# An antibody Fv against a PTS EIIA domain

The target is the PTS EIIA type-2 domain of the multiphosphoryl transfer protein from Xanthomonas campestris pv. campestris.

Target sequence: APVTPDLVRLRATARDKDDAIAQAAQLLVAAGCVAPGYDASMRRREGLANTFLGHGLAIPHGVGEDRHLVRRDGIAVLQLPEGVEWNPGQTTRLVVGIAAQSDTHITLLRRLTRLIQDPAQLEALFTTDDPAVIVAALTGD

Starting design: VH: QITLKESGPTLVKPTQTLTLTCTFSGFPLVLPVIKISWIRQPPGKALEWLALINSADQKANNPSLKSRLTVTKDTSKNQVVLTMTNMDPVDTATYYCARSDVFIPFGYWGQGTLVTVSS VL: DIQMTQSPSSLSTSVGDRVTITCRASQGIYGLLAWYQQKPGKAPKLLIYEASSLQSGVASRFSGSGSGTDFTFTISSLQPEDVATYFCQQNAKLPWTFGQGTKLEIK

Co-folded model of the target and the binder:
């Protein structure tokens, strides 16, 4: 899977949803997964159709027409222990930012579905101080 | 294997209410980004999106059909139900249910059921 | 509502030929455009989503391109099993809308 420890930021804070998306995009840029400007694409996509999964999770990603900004597949993870309001009354504690040119996002959605059905494991992702725990959860089957 | 299947009457008289059930399997309806939609296709014509519902009971109806449409779900039975009031011969179509998610529009469809509206 | 206009409405060509179908949206849809194949008596099958992403299990001879309002669907080398009607669909703004379709036949 295209997630590595350098794509995980633990114990972050975000002012709002747009800031959380920007931080996830910065991880993708720094790892060489996307060109600068991908954050604007992710915010635009979020405005078209919300990416909140429930259970403290969101999966922001870019619009299709900005696919040229994706250099290689990457999954960035922003852990927000105190959360950020994603929608009225809905708090995100783990932001999973996706840059994909392939079917990586389909596999990721399946893994996230399994995680939300295991509340103890999901809570561990929200609270761990070890990025390897997050990487293992998103790459394991 | 994700599957969806439509069931309900195949013949309805004008002014009657149509009730169709979509039974799905192979996935839990637990993520709000997964939506079940109803889509129809009159013989020889374009597809028309009718309505959707997700796990959080968020709904949308095609404005062209206004209050004629009601969509509900029973997650214990893996079912989504469409109710369409005041049927007319122009509503004769094959009715499909289909699943979308945040990435993939209609990637999974039922086989469809032809509903004929005739006196 | 966003209107989706396909061209041509029908097309007859030979096995091995390159096929091109276009779709225009009445307003920008940010590349949130899908292409479906439908054979008689069957449900539509998704081929391409987000303008250019190939759905899993779909043959590589199918491709899509475009942005904004103008989109193109291509079959690089037509095969006999590709006889079908092809539809575009936008999923940028509710109500989601479909093109009227392009019927593809082999000479």
């Amino acid at each position: 899977a295209p997630v590595t420890p350098d794509l995980v930021r633990l114990r972050a804070t975000a002012r709002d949803k747009d800031d959380a998306i920007a931080q996830a995009a910065q991880l993708l840029v720094a790892a060489g997964c996307v060109a600068p400007g991908y954050d604007a694409s992710m915010r635009r996509r979020e405005g078209l159709a919300n990416t909140f999964l429930g259970h403290g999770l969101a999966i922001p990603h870019g619009v299709g027409e900005d696919r040229h900004l994706v250099r290689r597949d990457g999954i960035a993870v922003l852990q927000l222990p105190e959360g950020v309001e994603w929608n009225p009354g809905q708090t995100t504690r783990l932001v999973v930012g996706i840059a994909a040119q392939s079917d990586t996002h389909i596999t990721l959605l399946r893994r996230l579905t399994r995680l939300i059905q295991d509340p103890a494991q999901l809570e561990a992702l929200f609270t761990t101080d070890d990025p390897a725990v997050i990487v293992a959860a998103l790459t394991g089957d | 294997q994700i599957t969806l299947k439509e069931s309900g009457p195949t013949l309805v008289k004008p002014t009657q209410t149509l009730t169709l059930t979509c039974t799905f399997s192979g996935f839990p309806l637990v993520l709000p980004v997964i939506k079940i939609s109803w889509i129809r296709q009159p013989p020889g014509k374009a597809l028309e999106w009718l309505a959707l519902i997700n796990s959080a009971d968020q709904k949308a109806n095609n404005p062209s059909l206004k209050s004629r449409l009601t969509v509900t779900k029973d997650t214990s039975k893996n079912q989504v139900v469409l109710t369409m009031t005041n049927m007319d011969p122009v509503d004769t179509a094959t009715y499909y249910c289909a699943r979308s998610d945040v990435f993939i529009p209609f990637g999974y469809w039922g086989q469809g059921t032809l509903v004929t509206v005739s006196s | 509502d966003i209107q989706m206009t396909q061209s041509p409405s029908s097309l007859s060509t030979s096995v091995g030929d390159r096929v091109t179908i276009t779709c225009r949206a009445s307003q920008g849809i940010y590349g949130l455009l899908a292409w479906y194949q439908q054979k008689p008596g069957k449900a539509p099958k998704l081929l391409i989503y987000e303008a250019s992403s190939l759905q899993s299990g779909v043959a590589s001879r199918f491709s899509g391109s475009g942005s904004g309002t103008d989109f193109t669907f291509t079959i690089s080398s037509l095969q006999p099993e590709d006889v079908a009607t092809y539809f575009c669909q936008q999923n940028a703004k509710l109500p989601w809308t479909f093109g009227q379709g392009t019927k593809l036949e082999i000479k």

Binder residues carry a VH or VL prefix and target residues carry none; numbering is sequential along each chain. All structures and binding outcomes here are computational estimates, not measurements.

In the starting design, CDR-H1 lays nonpolar side chains across target loop residues T51 and L53 and helical residues L109, T113 and I116. In CDR-H3, VH V102 and VH F103 rest against I59 and H61. VL Y30, in CDR-L1, covers R44, L48, V63 and E65. Each variant is built on, and compared with, the best design so far: the current lead.

## VH V30I/P32G/Q58E

Predicted affinity is higher, and this variant becomes the current lead. In CDR-H1, the larger VH I30 extends from I116 to T113 and Q117 and forms a backbone hydrogen bond to H55. VH G32 trades packing on L53 for a backbone-to-backbone bond, plausibly because glycine has the amide hydrogen that proline lacks. In CDR-H2, VH E58 gains a hydrogen bond to Q90. Any of the three may contribute.

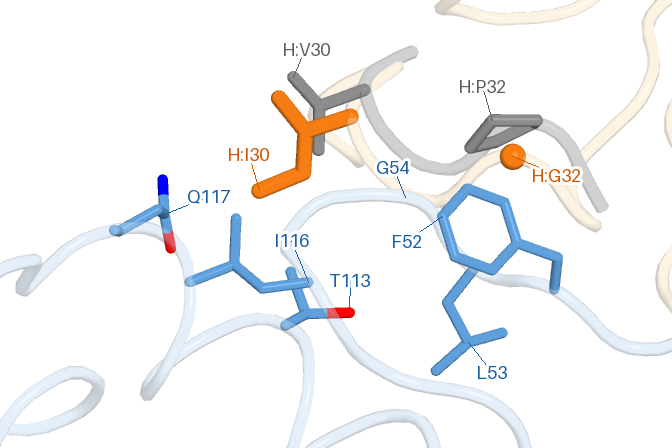
VH V30I/P32G near L53, T113, I116 and Q117, with old side chains gray, new ones orange and target residues blue. Here and below, any dashes link polar atoms that lie close in one sampled model; some don't hold up in repeat predictions, and the text doesn't count them.

## VH G32S and VL Y30M/E50Y

This variant has lower predicted affinity. VH S32 adds hydrogen bonds to the backbone of F52 and L53, and VL M30 still lies against R44 and L48. In CDR-L2, VL Y50 reaches H61 and G64 but gives up the glutamate's salt bridge with R67. That loss, along with the bond from VH E58 to Q90, may outweigh the gains.

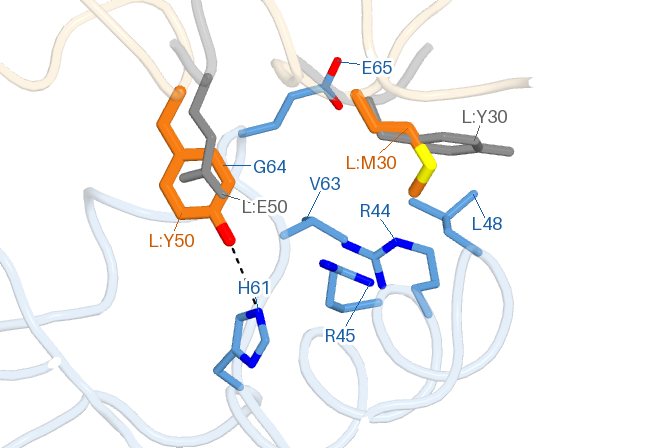
VL Y30M/E50Y with R44, L48, H61, G64 and E65.

## VH P28S/V102I and VL A92E

Predicted affinity is much lower. VH S28, in CDR-H1, loses the proline's contact with T113. VH I102 retains R45 and H61 and reaches T51, which VH V33 no longer contacts, suggesting crowding. VL E92 puts a charge in CDR-L3 while only grazing L48, as alanine does.

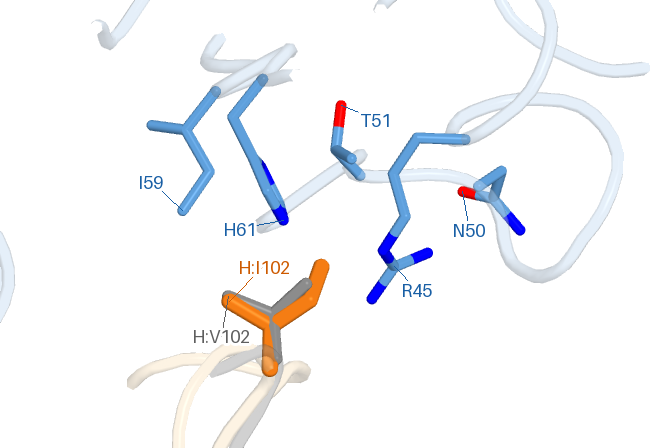
VH V102I among R45, T51, I59 and H61.

## VH A56L and VL L32D/N91G

These mutations give higher predicted affinity and are carried forward. VH L56 reaches from CDR-H2 to F52 and G54, which the short alanine does not, and burying this surface is a plausible benefit. VL D32 gives up contact with L48, while VL position 91 has no steady partner before or after. The individual effects cannot be separated.

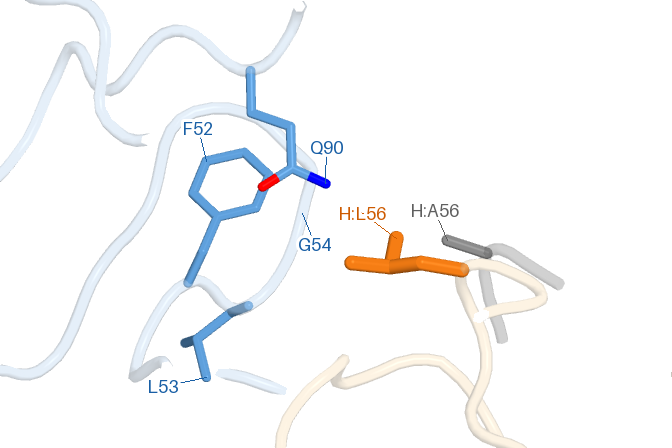
VH A56L beside F52, L53 and G54.

## VH S55G/L56A and VL L94Y

Here predicted affinity is far lower, and the model cannot place the binder reliably. Of the three original residues, only VH L56 steadily touches the target. Shortening it may cost the F52 contact, although the neighbouring glycine could also loosen CDR-H2.

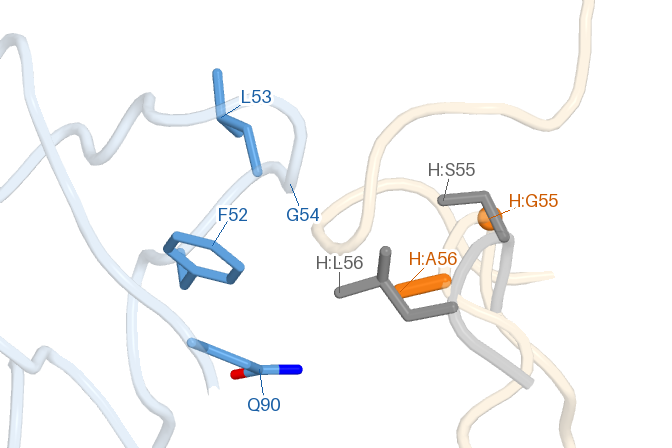
VH S55G/L56A with F52, G54 and Q90.

## VH P28Q/V102T and VL G31H

The result is much lower predicted affinity. VH Q28 exchanges packing on T113 for a hydrogen bond to Q117, and VL H31 leans on E65 in place of a backbone bond. VH T102 adds hydrogen bonds to R45 and H61, but its CDR-H3 neighbours lose contacts with L109 and I98. The new polar bonds may be poor compensation for lost packing.

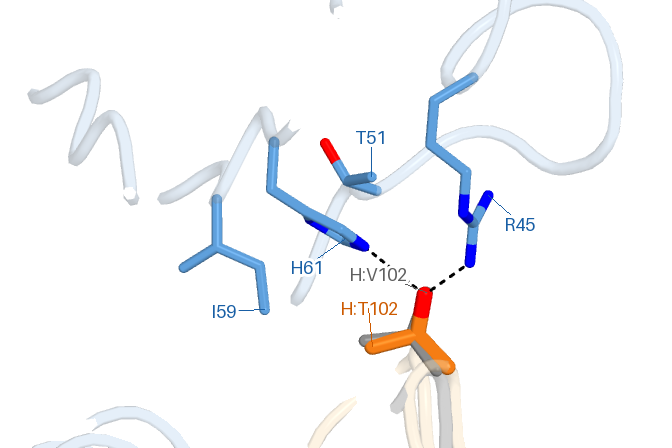
VH V102T near R45, I59 and H61.

## VH V33T/E58Q/G107D

Predicted affinity is essentially unchanged, so the current lead stays. The more polar VH T33 keeps T51 and L53 but loses I59. VH Q58 only brushes Q90, and VH position 107, in CDR-H3, still has no steady contact. New salt bridges from VL D32 and VL E50 to R45 may offset the losses.

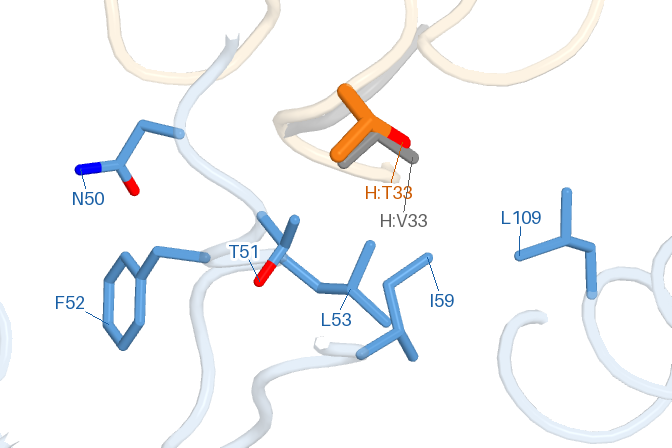
VH V33T with T51, L53 and I59.

## VH K35Y/D101T and VL I29L

Predicted affinity is higher, making this the current lead. In CDR-H1, VH Y35 just reaches N50, where lysine has no steady contact. VH T101 sits against L109 like the aspartate it replaces, and VL position 29 stays off the interface. These contacts explain little. Removing a charge beside L109 may help, as may the contacts that CDR-H1 recovers with H55 and I116.

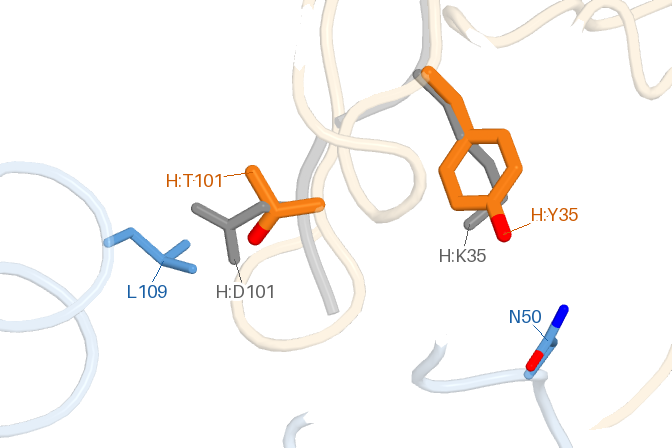
VH K35Y/D101T with N50 and L109.

## VH F103H and VL Y30R/A92V

The variant is far lower in predicted affinity, with no dependable binding geometry. In the current lead, VH F103 touches I59, H61, I98, H105 and L109, and VL Y30 covers R44, L48 and V63, whereas VL A92 is peripheral. Histidine and arginine probably suit the nonpolar parts of these patches less well.

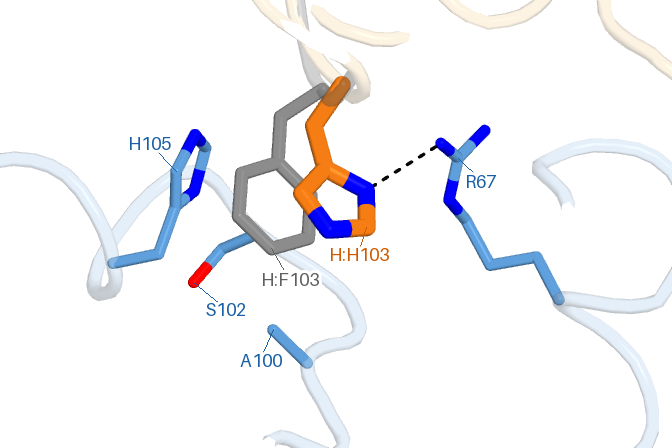
VH F103H, with the old binder superimposed on the new pose, near R67, A100, S102 and H105.

## VH G32Q/E58Q and VL D32L

Much lower predicted affinity follows. VH Q32 keeps the backbone bond to L53, adds packing on F52 and L53, and bonds to Q90 as VH Q58 lets go. VL L32 regains L48. However, VH I30, VH V33 and VH L56 lose H55, I59 and F52 respectively, so the bulkier glutamine may disturb the surrounding fit.

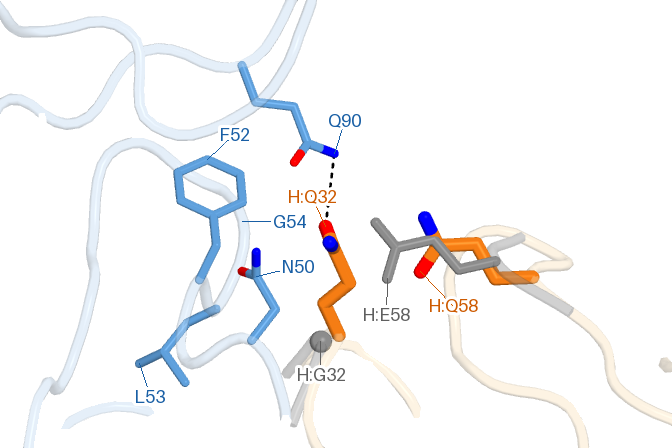
VH G32Q/E58Q beside F52, L53 and Q90.

## VH I30V/Y35K/L56A

Restoring these starting residues lowers predicted affinity. VH V30 loses H55 and Q117, VH K35 loses the marginal touch on N50, and VH A56 no longer reaches F52 or G54. This supports the three larger residues as a group.

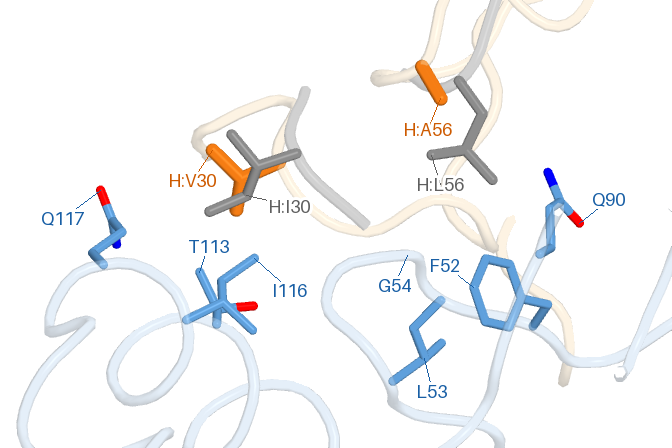
VH I30V/L56A with F52, G54, I116 and Q117.

## VH L31M/V102T and VL Y30M

Predicted affinity is far lower, and the pose is too uncertain to assign contacts. All three original residues lie in the interface, with VH L31 spanning L53, L109 and I116. Two flexible methionines and a polar threonine may reproduce their fit poorly.

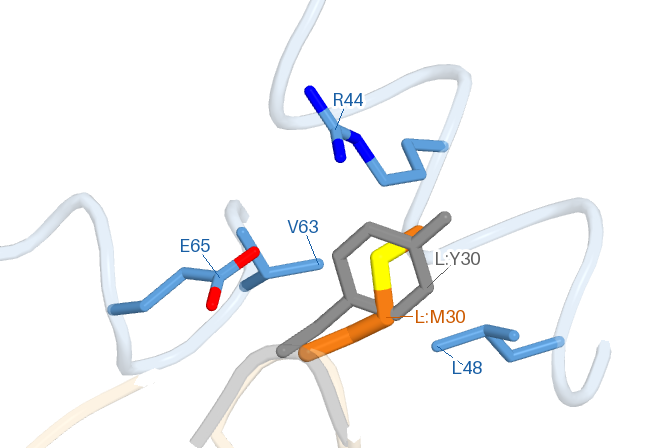
VL Y30M near R44, L48, V63 and E65.

## VL Y30H/Y49N/S52M

These mutations leave predicted affinity much lower. VL H30 holds only E65, abandoning R44, L48, V63 and G64. Framework residue VL N49 loses the hydrogen bond to D103, and VL M52, in CDR-L2, loses that to R67. The decline probably reflects this broad thinning of VL contacts.

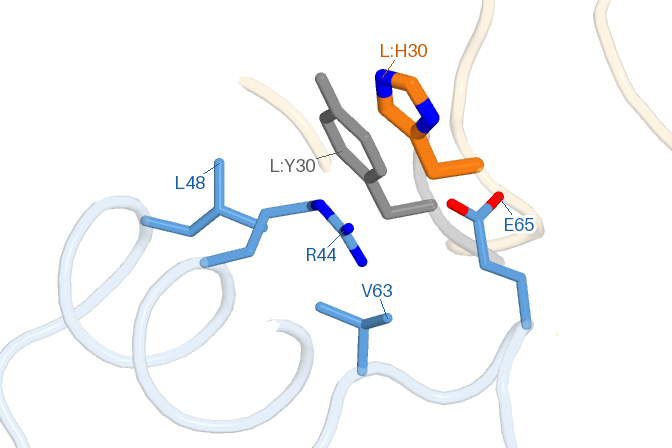
VL Y30H with R44, L48, V63 and E65.

## VH G32W/V33N and VL Y30S

This combination has far lower predicted affinity and no trustworthy pose. Tryptophan may obstruct the close backbone approach to L53, asparagine puts a polar group where valine meets L53 and I59, and serine is probably too small to cover the tyrosine's patch.

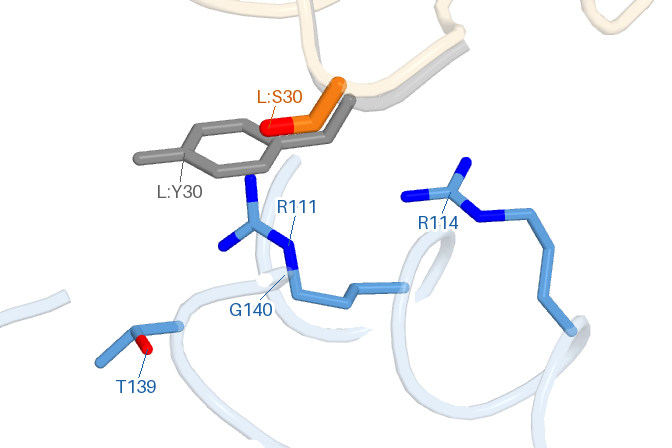
VL Y30S, with the old binder superimposed on the new pose, near R111, R114, T139 and G140.

## The final design

The best design combines VH V30I/P32G/K35Y/A56L/Q58E/D101T with VL I29L/L32D/N91G. Its predicted affinity is far higher than the starting design's, and its interface is modelled with confidence.

Final sequence: VH: QITLKESGPTLVKPTQTLTLTCTFSGFPLILGVIYISWIRQPPGKALEWLALINSLDEKANNPSLKSRLTVTKDTSKNQVVLTMTNMDPVDTATYYCARSTVFIPFGYWGQGTLVTVSS VL: DIQMTQSPSSLSTSVGDRVTITCRASQGLYGDLAWYQQKPGKAPKLLIYEASSLQSGVASRFSGSGSGTDFTFTISSLQPEDVATYFCQQGAKLPWTFGQGTKLEIK

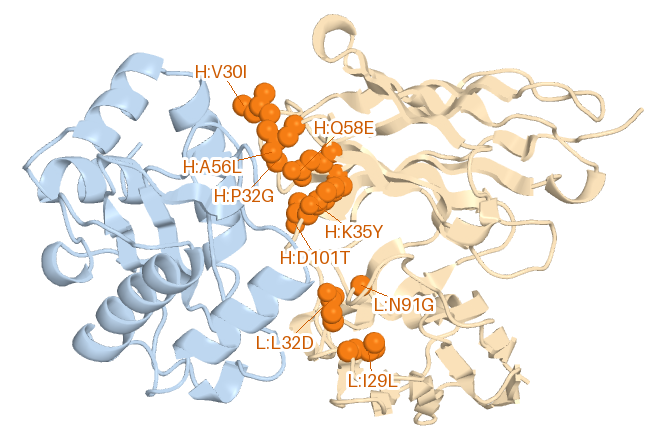
The final complex, with the target pale blue, the binder pale orange and mutated side chains as orange spheres.

## What the target wants from a binder

The predictions favor aromatic side chains at VH 103, against I59, H61 and I98, and at VL 30, against R44 and L48. Around them, they favor aliphatic residues at VH 30, 31, 56 and 102, proline at VH 28, and a neutral threonine at VH 101. Glycine at VH 32 pairs with the backbone of L53, while VL E50 and VL S52 supply polar partners for R67.

Because mutations come in groups, each preference is an inference. The predictions argue against bulk at VH 32, replacing either aromatic anchor, and exchanging established packing for extra hydrogen bonds.